# Reading the interface between a minibinder and ferredoxin

We start with an 89-residue minibinder that rests mainly its first and fourth helices against the target, ferredoxin.

Target sequence: MSVKLQPNMMQNAYDIKICEDYWAYDNESYYIAHVETVCEKYKISPQLLFETIGECFAYLDDVRCEYCGYVCPLQIPADIPYMRSKDSWCCEVCEHAVWREHNHR

Starting design: MTVKEALEKLDKLYNGLVDEEYIDETLEELADFFEELAEELEDEDKEEAEEIAEAIEKLRKFKISSSKSSSLRIVVVRGIKFLYKYFNQ

Predicted structure:
Amino acid sequence: MSVKLQPNMMQNAYDIKICEDYWAYDNESYYIAHVETVCEKYKISPQLLFETIGECFAYLDDVRCEYCGYVCPLQIPADIPYMRSKDSWCCEVCEHAVWREHNHR
Amino acid sequence: MTVKEALEKLDKLYNGLVDEEYIDETLEELADFFEELAEELEDEDKEEAEEIAEAIEKLRKFKISSSKSSSLRIVVVRGIKFLYKYFNQ
Repeated sequence: MSVKLQPNMMQNAYDIKICEDYWAYDNESYYIAHVETVCEKYKISPQLLFETIGECFAYLDDVRCEYCGYVCPLQIPADIPYMRSKDSWCCEVCEHAVWREHNHR
Repeated sequence: MTVKEALEKLDKLYNGLVDEEYIDETLEELADFFEELAEELEDEDKEEAEEIAEAIEKLRKFKISSSKSSSLRIVVVRGIKFLYKYFNQ
């Protein structure tokens, strides 16, 4: 199972490689150490790193919403092992609909 | 609390290294930190620091105490991103 990336149309191959390395979470280092490693490899500031990854949509296509089958969007690398540890998952849209029914809002 | 200390607390929260019984206290300290930092900032930086503090207080209000909470880690990364912007490292 691998992280899928959908870069912004304005991102070049260099930007895509930065995103790939950011999302290649190894679980052996702390998050900040991981950030610093990527920044050092590409000689960029953390501010530029976060701007670059913020333009790229990351997701899992083998973790699907149990109700609608939508792919699993990722916000941070820790989401990868977290989502893979679950038996099932409900996306934000479906979760919100279920929540409204329970709370009559 | 210093910026370095705040980053260390945020990093520990991200990696699930804060015992669940101490998560609320750690979040309280971080919320106070971002509120105090916001008082020294202007414009959009002030707004972002205030929003981070508010997001942390929401975690406390809804008793998000699991070290594996996705909501917790998202707010933690937002805080880390902001502190890197503020200190350029």

Binder helix 1 lies along target Tyr30, Tyr31 and Ile32 and reaches Ala78, making hydrogen bonds to the target backbone. Helix 4 runs from target Asp79 and Tyr82, across Ile76 and Tyr31, to Pro46, Gln47 and Phe50.

All structures and effects on binding here are computed predictions, not laboratory measurements. Each variant is made from, and compared with, the best design so far, called the working design.

## 1. L17R/V77F/Y84G

Binder Leu17 touches target Tyr30, Val77 sits against target Tyr31 and Ile76, and Tyr84 covers target Pro46 and Phe50. Predicted binding strength is far lower than for the working design.

The variant cannot be placed reliably. Crowding at position 77 or loss of the ring at 84 could be responsible, but the mutations are not separated.

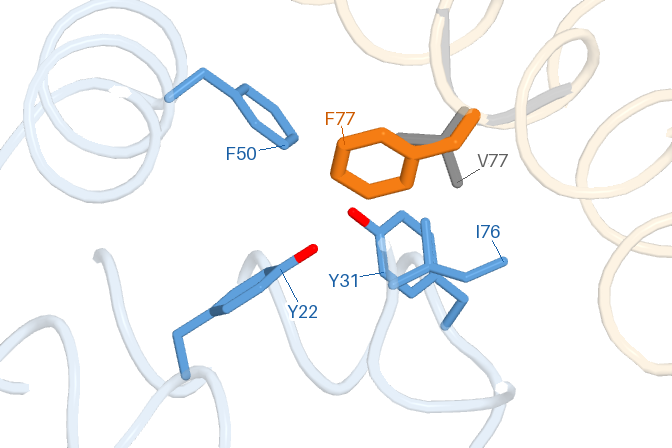
V77F is laid onto the earlier pose near target Tyr31 and Ile76, with the old side chain gray, the new one orange and target residues blue. Throughout, dashed lines are the polar contacts of just the one model drawn; the text goes by what most predictions agree on, which may be fewer bonds.

## 2. Y14W/N15I/K81M

Binder Tyr14 and Asn15 hydrogen-bond to the backbone of target Ala78 and Tyr31, respectively, while Lys81 lies against target Phe50. The variant is predicted to bind far worse.

No dependable pose emerges. Isoleucine has no polar group and tryptophan lacks tyrosine's hydroxyl, so both hydrogen bonds may suffer.

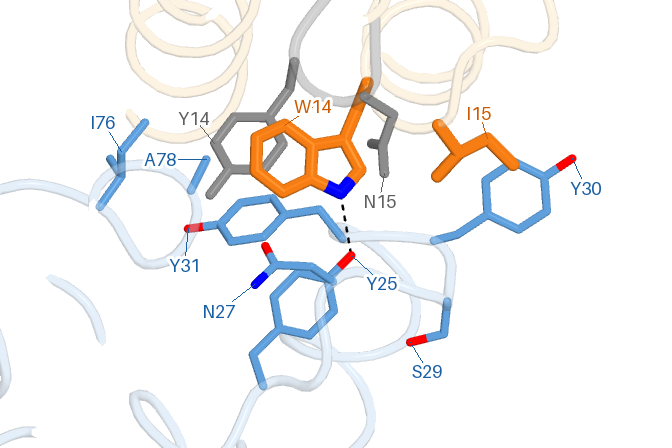
Y14W and N15I appear with target Tyr30, Tyr31 and Ala78.

## 3. D11K/R73K/K81Y

Binder Asp11 hydrogen-bonds to the backbone of target Tyr31 and Ile32, Arg73 touches target Ala78, and Lys81 meets target Phe50. The prediction flags this variant as probably far looser.

Its position is uncertain. A lysine side chain cannot accept hydrogen bonds from backbone amides, making D11K a plausible but unproven cause.

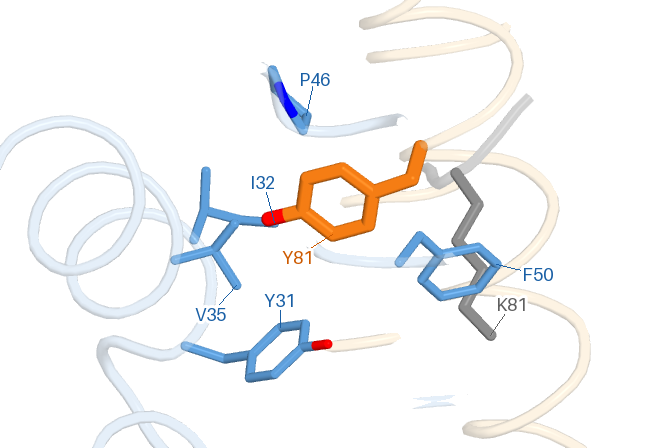
K81Y is shown near target Tyr31, Pro46 and Phe50.

## 4. Y14F

Binder Tyr14 rests against target Tyr31 and Ala78 and hydrogen-bonds to the latter's backbone. With phenylalanine here, the modelled association is far weaker.

No trustworthy pose remains. Since only a hydroxyl is removed, its hydrogen bond is probably an anchor that the ring alone cannot replace.

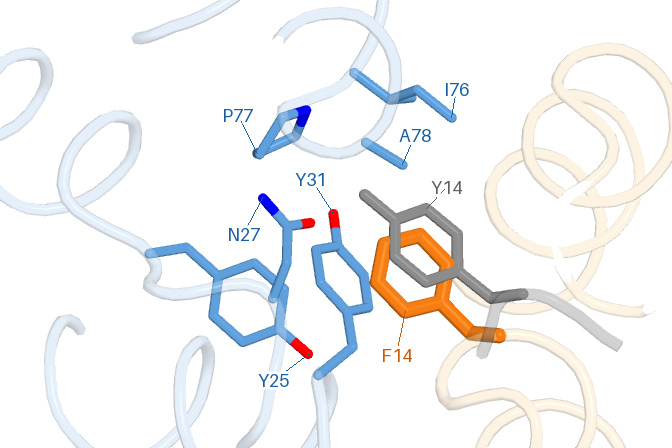
Y14F is drawn among target Tyr31, Ile76 and Ala78.

## 5. V76A/K81Q/N88D

Binder Val76 has no lasting target contact, Lys81 touches target Phe50, and Asn88 hydrogen-bonds to target Gln47. Computed binding strength is higher, and this becomes the working design.

Gln81 stays against target Phe50 and adds a hydrogen bond to target Tyr31, while binder Tyr84 gains contact with target Ile32. Asp88 only grazes target Pro46 and Gln47, and Ala76 stays off the interface. A neutral amide may suit this aromatic patch, although no single mutation can be credited.

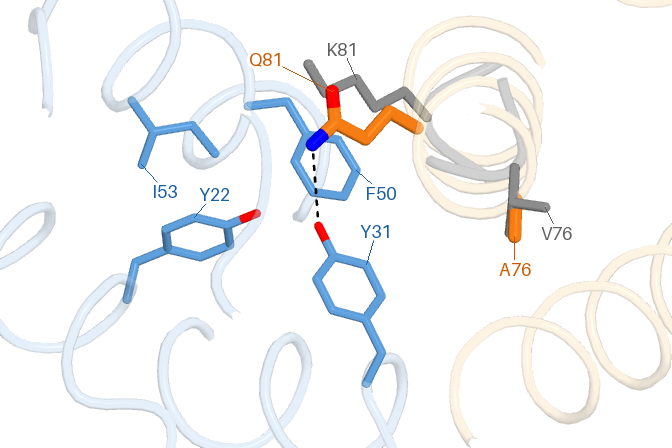
K81Q and V76A appear with target Tyr31 and Phe50.

## 6. K85F

Binder Lys85 only brushes target Gln47. The K85F variant is predicted to bind worse.

Phe85 makes equally little contact, and binder Gln81 loses its hydrogen bond to target Tyr31. The added ring apparently finds no useful hydrophobic partner.

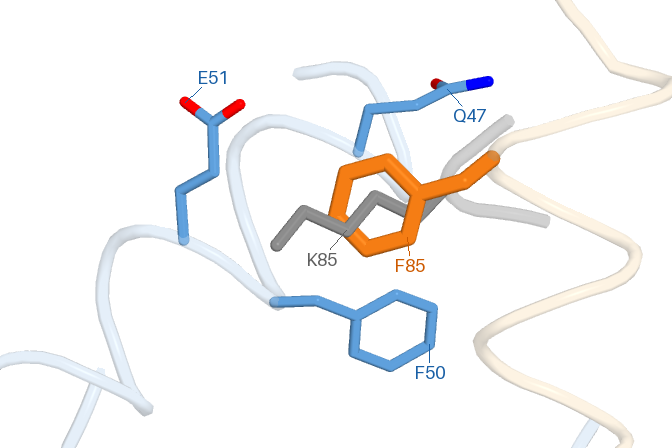
K85F is shown beside target Gln47, Phe50 and Glu51.

## 7. K12E

Binder Lys12, in helix 1, makes no persistent target contact. K12E is flagged as probably indistinguishable from the working design in predicted binding, and is not kept.

Glu12 also stays clear of the target, which may be why reversing the charge matters little.

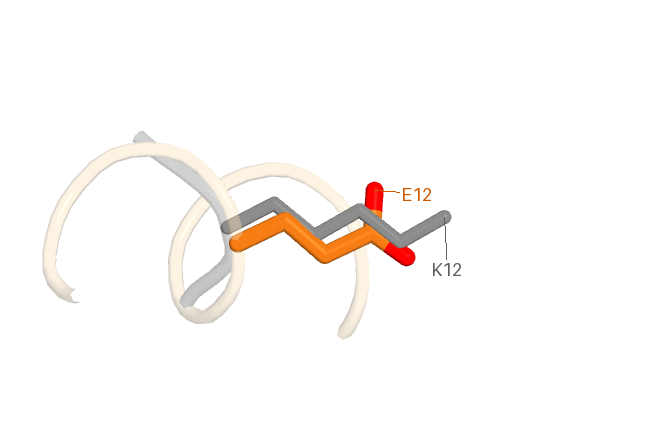
K12E is shown with no target residue close enough to draw.

## 8. L41A

Binder Leu41 sits in a loop outside the interface. In the L41A variant, the modelled association is stronger, so the mutation is carried forward.

Ala41 does not engage the target either, and the hydrogen bond from binder Gln81 to target Tyr31 disappears. The contacts do not explain the gain, but they suggest that this bond is dispensable.

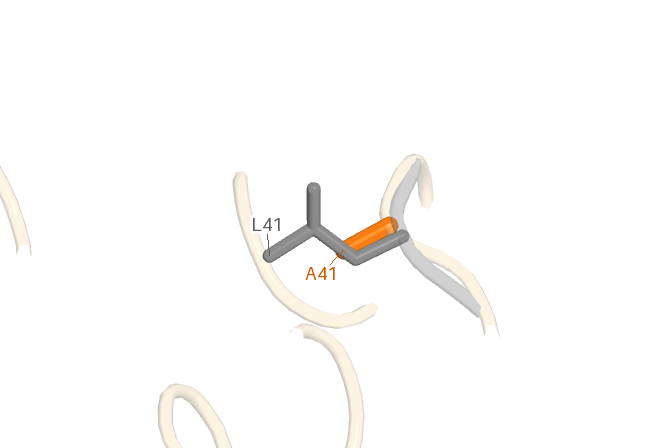
L41A is shown with no target residue in drawing range.

## 9. L7V/L17W/I74S

Binder Leu7, Leu17 and Ile74 touch target Ile32, Tyr30 and Ile76, respectively. Predicted binding strength falls far below that of the working design.

Val7 and Trp17 keep those partners, but Ser74 scarcely reaches target Gln75 and Ile76. Lost packing at position 74 is a reasonable suspect, though the other mutations may contribute.

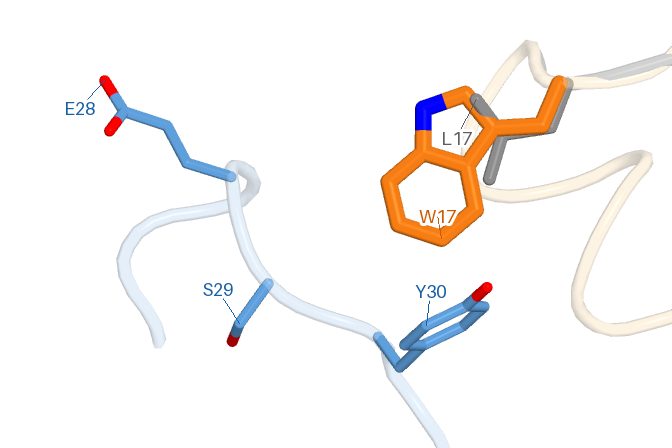
L17W appears beside target Glu28, Ser29 and Tyr30.

## 10. D19S/I74R/V75T

Binder Ile74 leans on target Ile76, whereas Asp19 and Val75 have no regular target partners. The variant is predicted to bind better and becomes the working design.

Arg74 lies along target Gln75 and Ile76 and forms a salt bridge with target Asp79. Arginine plausibly suits this site because its long stem preserves packing while its tip meets an opposite charge. Ser19 and Thr75 remain out of contact, but could act indirectly.

Elsewhere, binder Gln81 regains its bond to target Tyr31, while binder Asn15, Leu17 and Tyr84 lose contacts with target Tyr25, Tyr30 and Ile32, respectively.

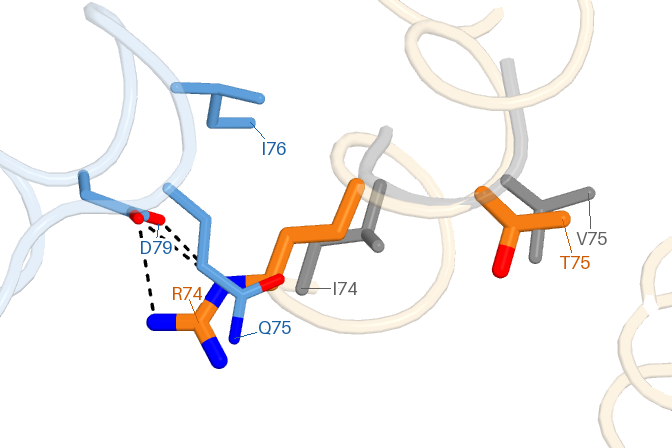
I74R and V75T are drawn with target Gln75, Ile76 and Asp79.

## 11. L7Y/D11L/Y14I

Binder Leu7 touches target Ile32, while Asp11 and Tyr14 tie helix 1 to the target backbone. The prediction marks this variant as probably far looser.

It has no reliable placement. Neither Leu11 nor Ile14 can form side-chain hydrogen bonds, which likely deprives the helix of its anchors.

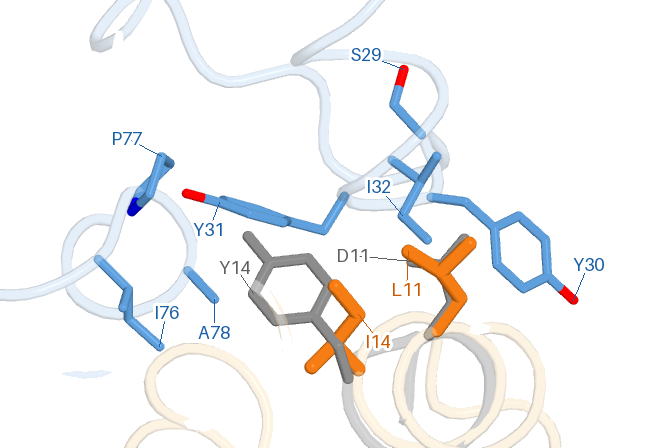
Y14I and D11L are laid onto the earlier pose near target Tyr31, Ile32 and Ala78.

## 12. D11N/N15L/K68Q

Binder Asp11 bonds to the backbone of target Tyr31 and Ile32, Asn15 touches target Tyr30, and Lys68 skims target Tyr82. The variant's computed association is weaker.

Asn11 keeps the backbone bonds, Leu15 meets target Glu28 and Tyr30, and Gln68 remains peripheral. Binder Tyr14 gains a hydrogen bond to target Asn27 as Gln81 loses its own to target Tyr31. Neutral asparagine may be a poorer acceptor than aspartate, but the contacts leave the cause unsettled.

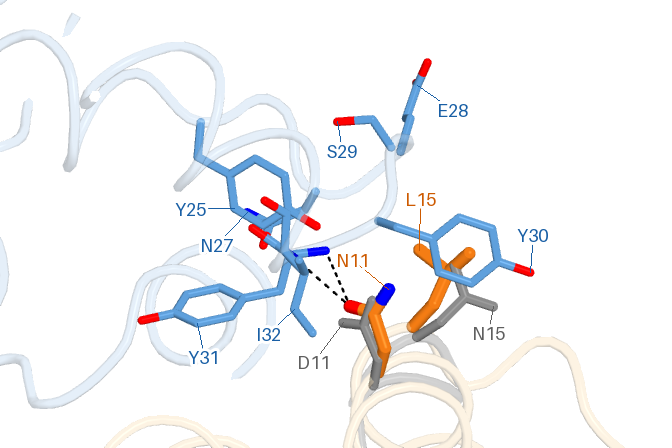
D11N and N15L appear with target Glu28, Tyr30, Tyr31 and Ile32.

## 13. S70F/I80Q/K85W

Binder Ser70 touches target Tyr82, Ile80 nestles against target Tyr31 and Ile32, and Lys85 now reaches target Phe50. Predicted binding strength is far lower.

No convincing complex results. A polar group at position 80 may disrupt hydrophobic packing, or either new ring may crowd the interface.

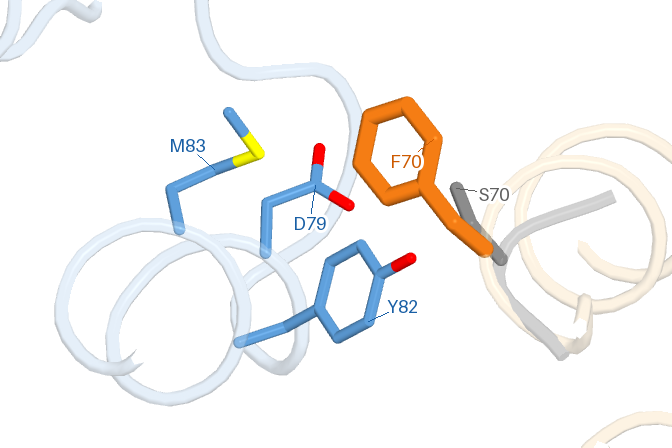
S70F is shown near target Asp79, Tyr82 and Met83.

## 14. R74L/Q81E/F87Y

Binder Arg74 pairs with target Asp79, Gln81 hydrogen-bonds to target Tyr31, and Phe87 has no stable target contact. The variant is expected to bind worse.

Leu74 and Glu81 retain their packing but lose the salt bridge and hydrogen bond, and Tyr87 stays uninvolved. This fits a benefit from positive charge at position 74 without isolating it.

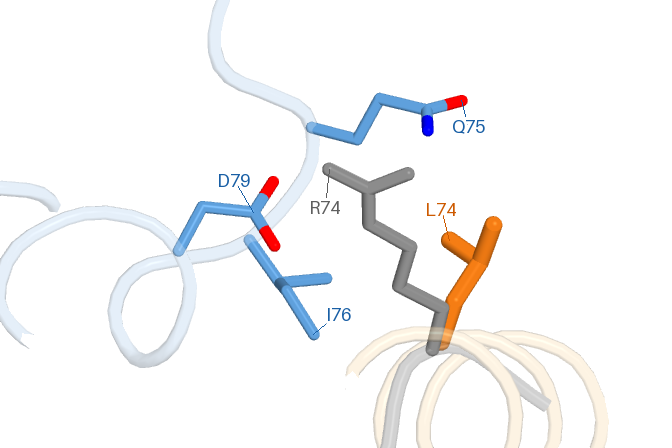
R74L is drawn beside target Gln75, Ile76 and Asp79.

## 15. V77I/Q81W/Q89Y

Binder Val77 contacts target Tyr31 and Ile76, Gln81 contacts target Tyr31 and Phe50, and Gln89 grazes target Gln47. The modelled complex is flagged as probably looser.

All three positions keep their partners, and Trp81 also reaches target Ile53. Binder Asn15, Leu17 and Arg74 gain contacts, although Asp88 loses a hydrogen bond to target Gln47. The contacts do not readily explain the decline: touching more of the target need not help.

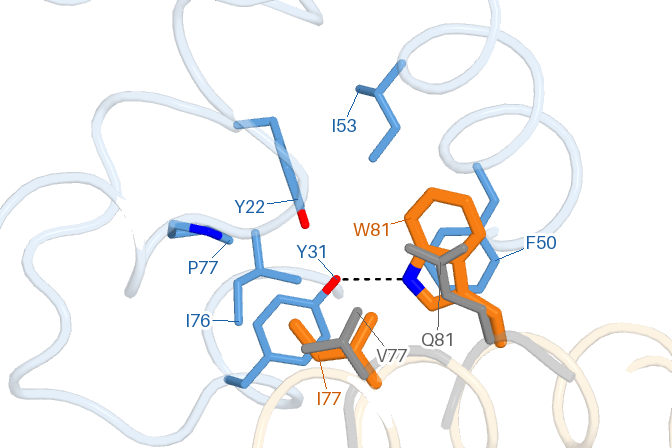
Q81W and V77I appear with target Tyr31, Phe50, Ile53 and Ile76.

## 16. Y14K/K85R/D88N

Binder Tyr14 sits among target Tyr31, Ile76 and Ala78, Lys85 touches target Phe50, and Asp88 hydrogen-bonds to target Gln47. The predicted association is far weaker.

The pose is unresolved. Given the Y14F result, losing Tyr14 is the likeliest cause.

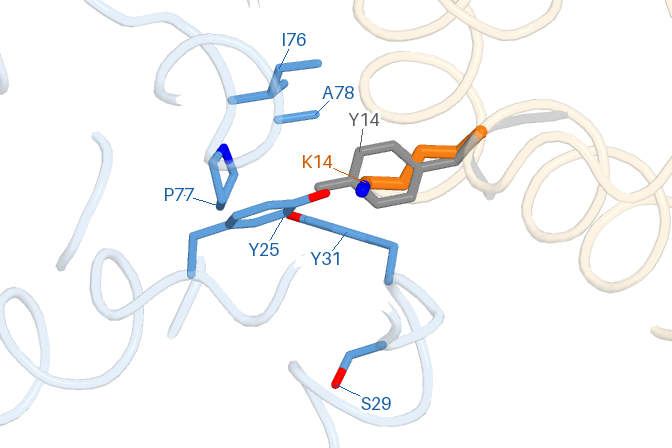
Y14K is laid onto the earlier pose near target Tyr31, Ile76 and Ala78.

## 17. L7D

Binder Leu7 rests on target Ile32. Computed binding strength for L7D seems level with the working design, and leucine is retained.

Asp7 still touches target Ile32. Binder Asp11 and Tyr84 gain contacts with target Tyr31 and Val35, respectively, while Asp88 loses its bond to target Gln47. Position 7 apparently need not be hydrophobic.

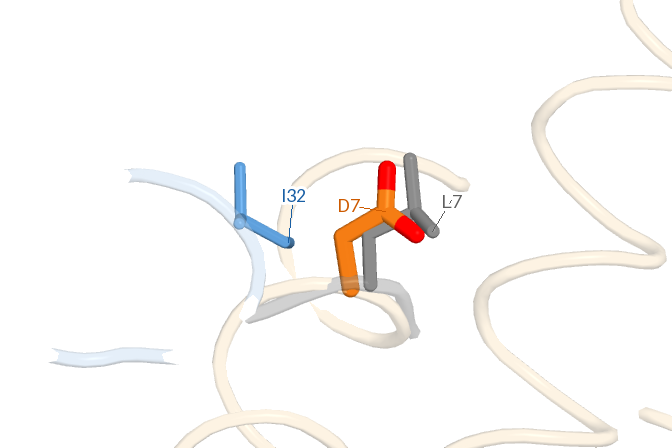
L7D is shown beside target Ile32.

## The final design and what the target wants

The best design is variant 10, which carries D19S/L41A/I74R/V75T/V76A/K81Q/N88D and is predicted to bind far better than the start.

Final design: MTVKEALEKLDKLYNGLVSEEYIDETLEELADFFEELAEEAEDEDKEEAEEIAEAIEKLRKFKISSSKSSSLRRTAVRGIQFLYKYFDQ

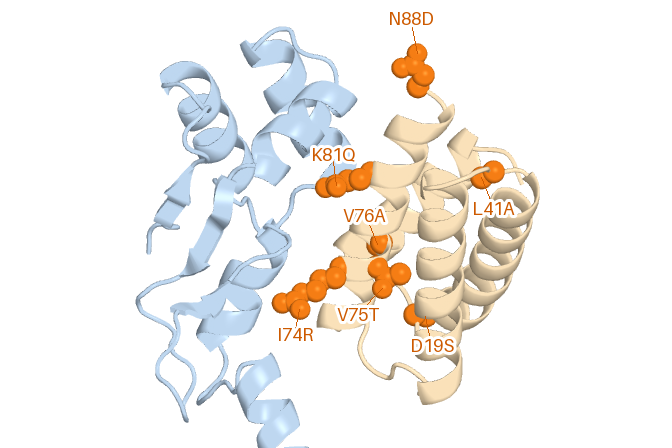
The whole final complex has the target in pale blue, the binder in pale orange and side chains that differ from the start as orange spheres.

On binder helix 1, the predictions favor side chains that hydrogen-bond to the target backbone. Tyr14, with its hydroxyl, is the clearest requirement. Asp11 is also favored, though it is only ever changed alongside other residues.

On helix 4, they favor compact hydrophobic Val77 and Ile80 around target Tyr31, aromatic Tyr84 over target Pro46 and Phe50, long, positive Arg74 near target Asp79, and neutral, polar Gln81. These preferences rest on combined mutations and are less certain.

The predictions argue against removing the backbone anchors or placing an aromatic ring at binder position 85, and more tentatively against shortening 74 or enlarging 77 and 81. Binder positions 7 and 12 tolerate acidic residues, and the predicted gain from Ala41 shows that positions outside the interface also deserve attention.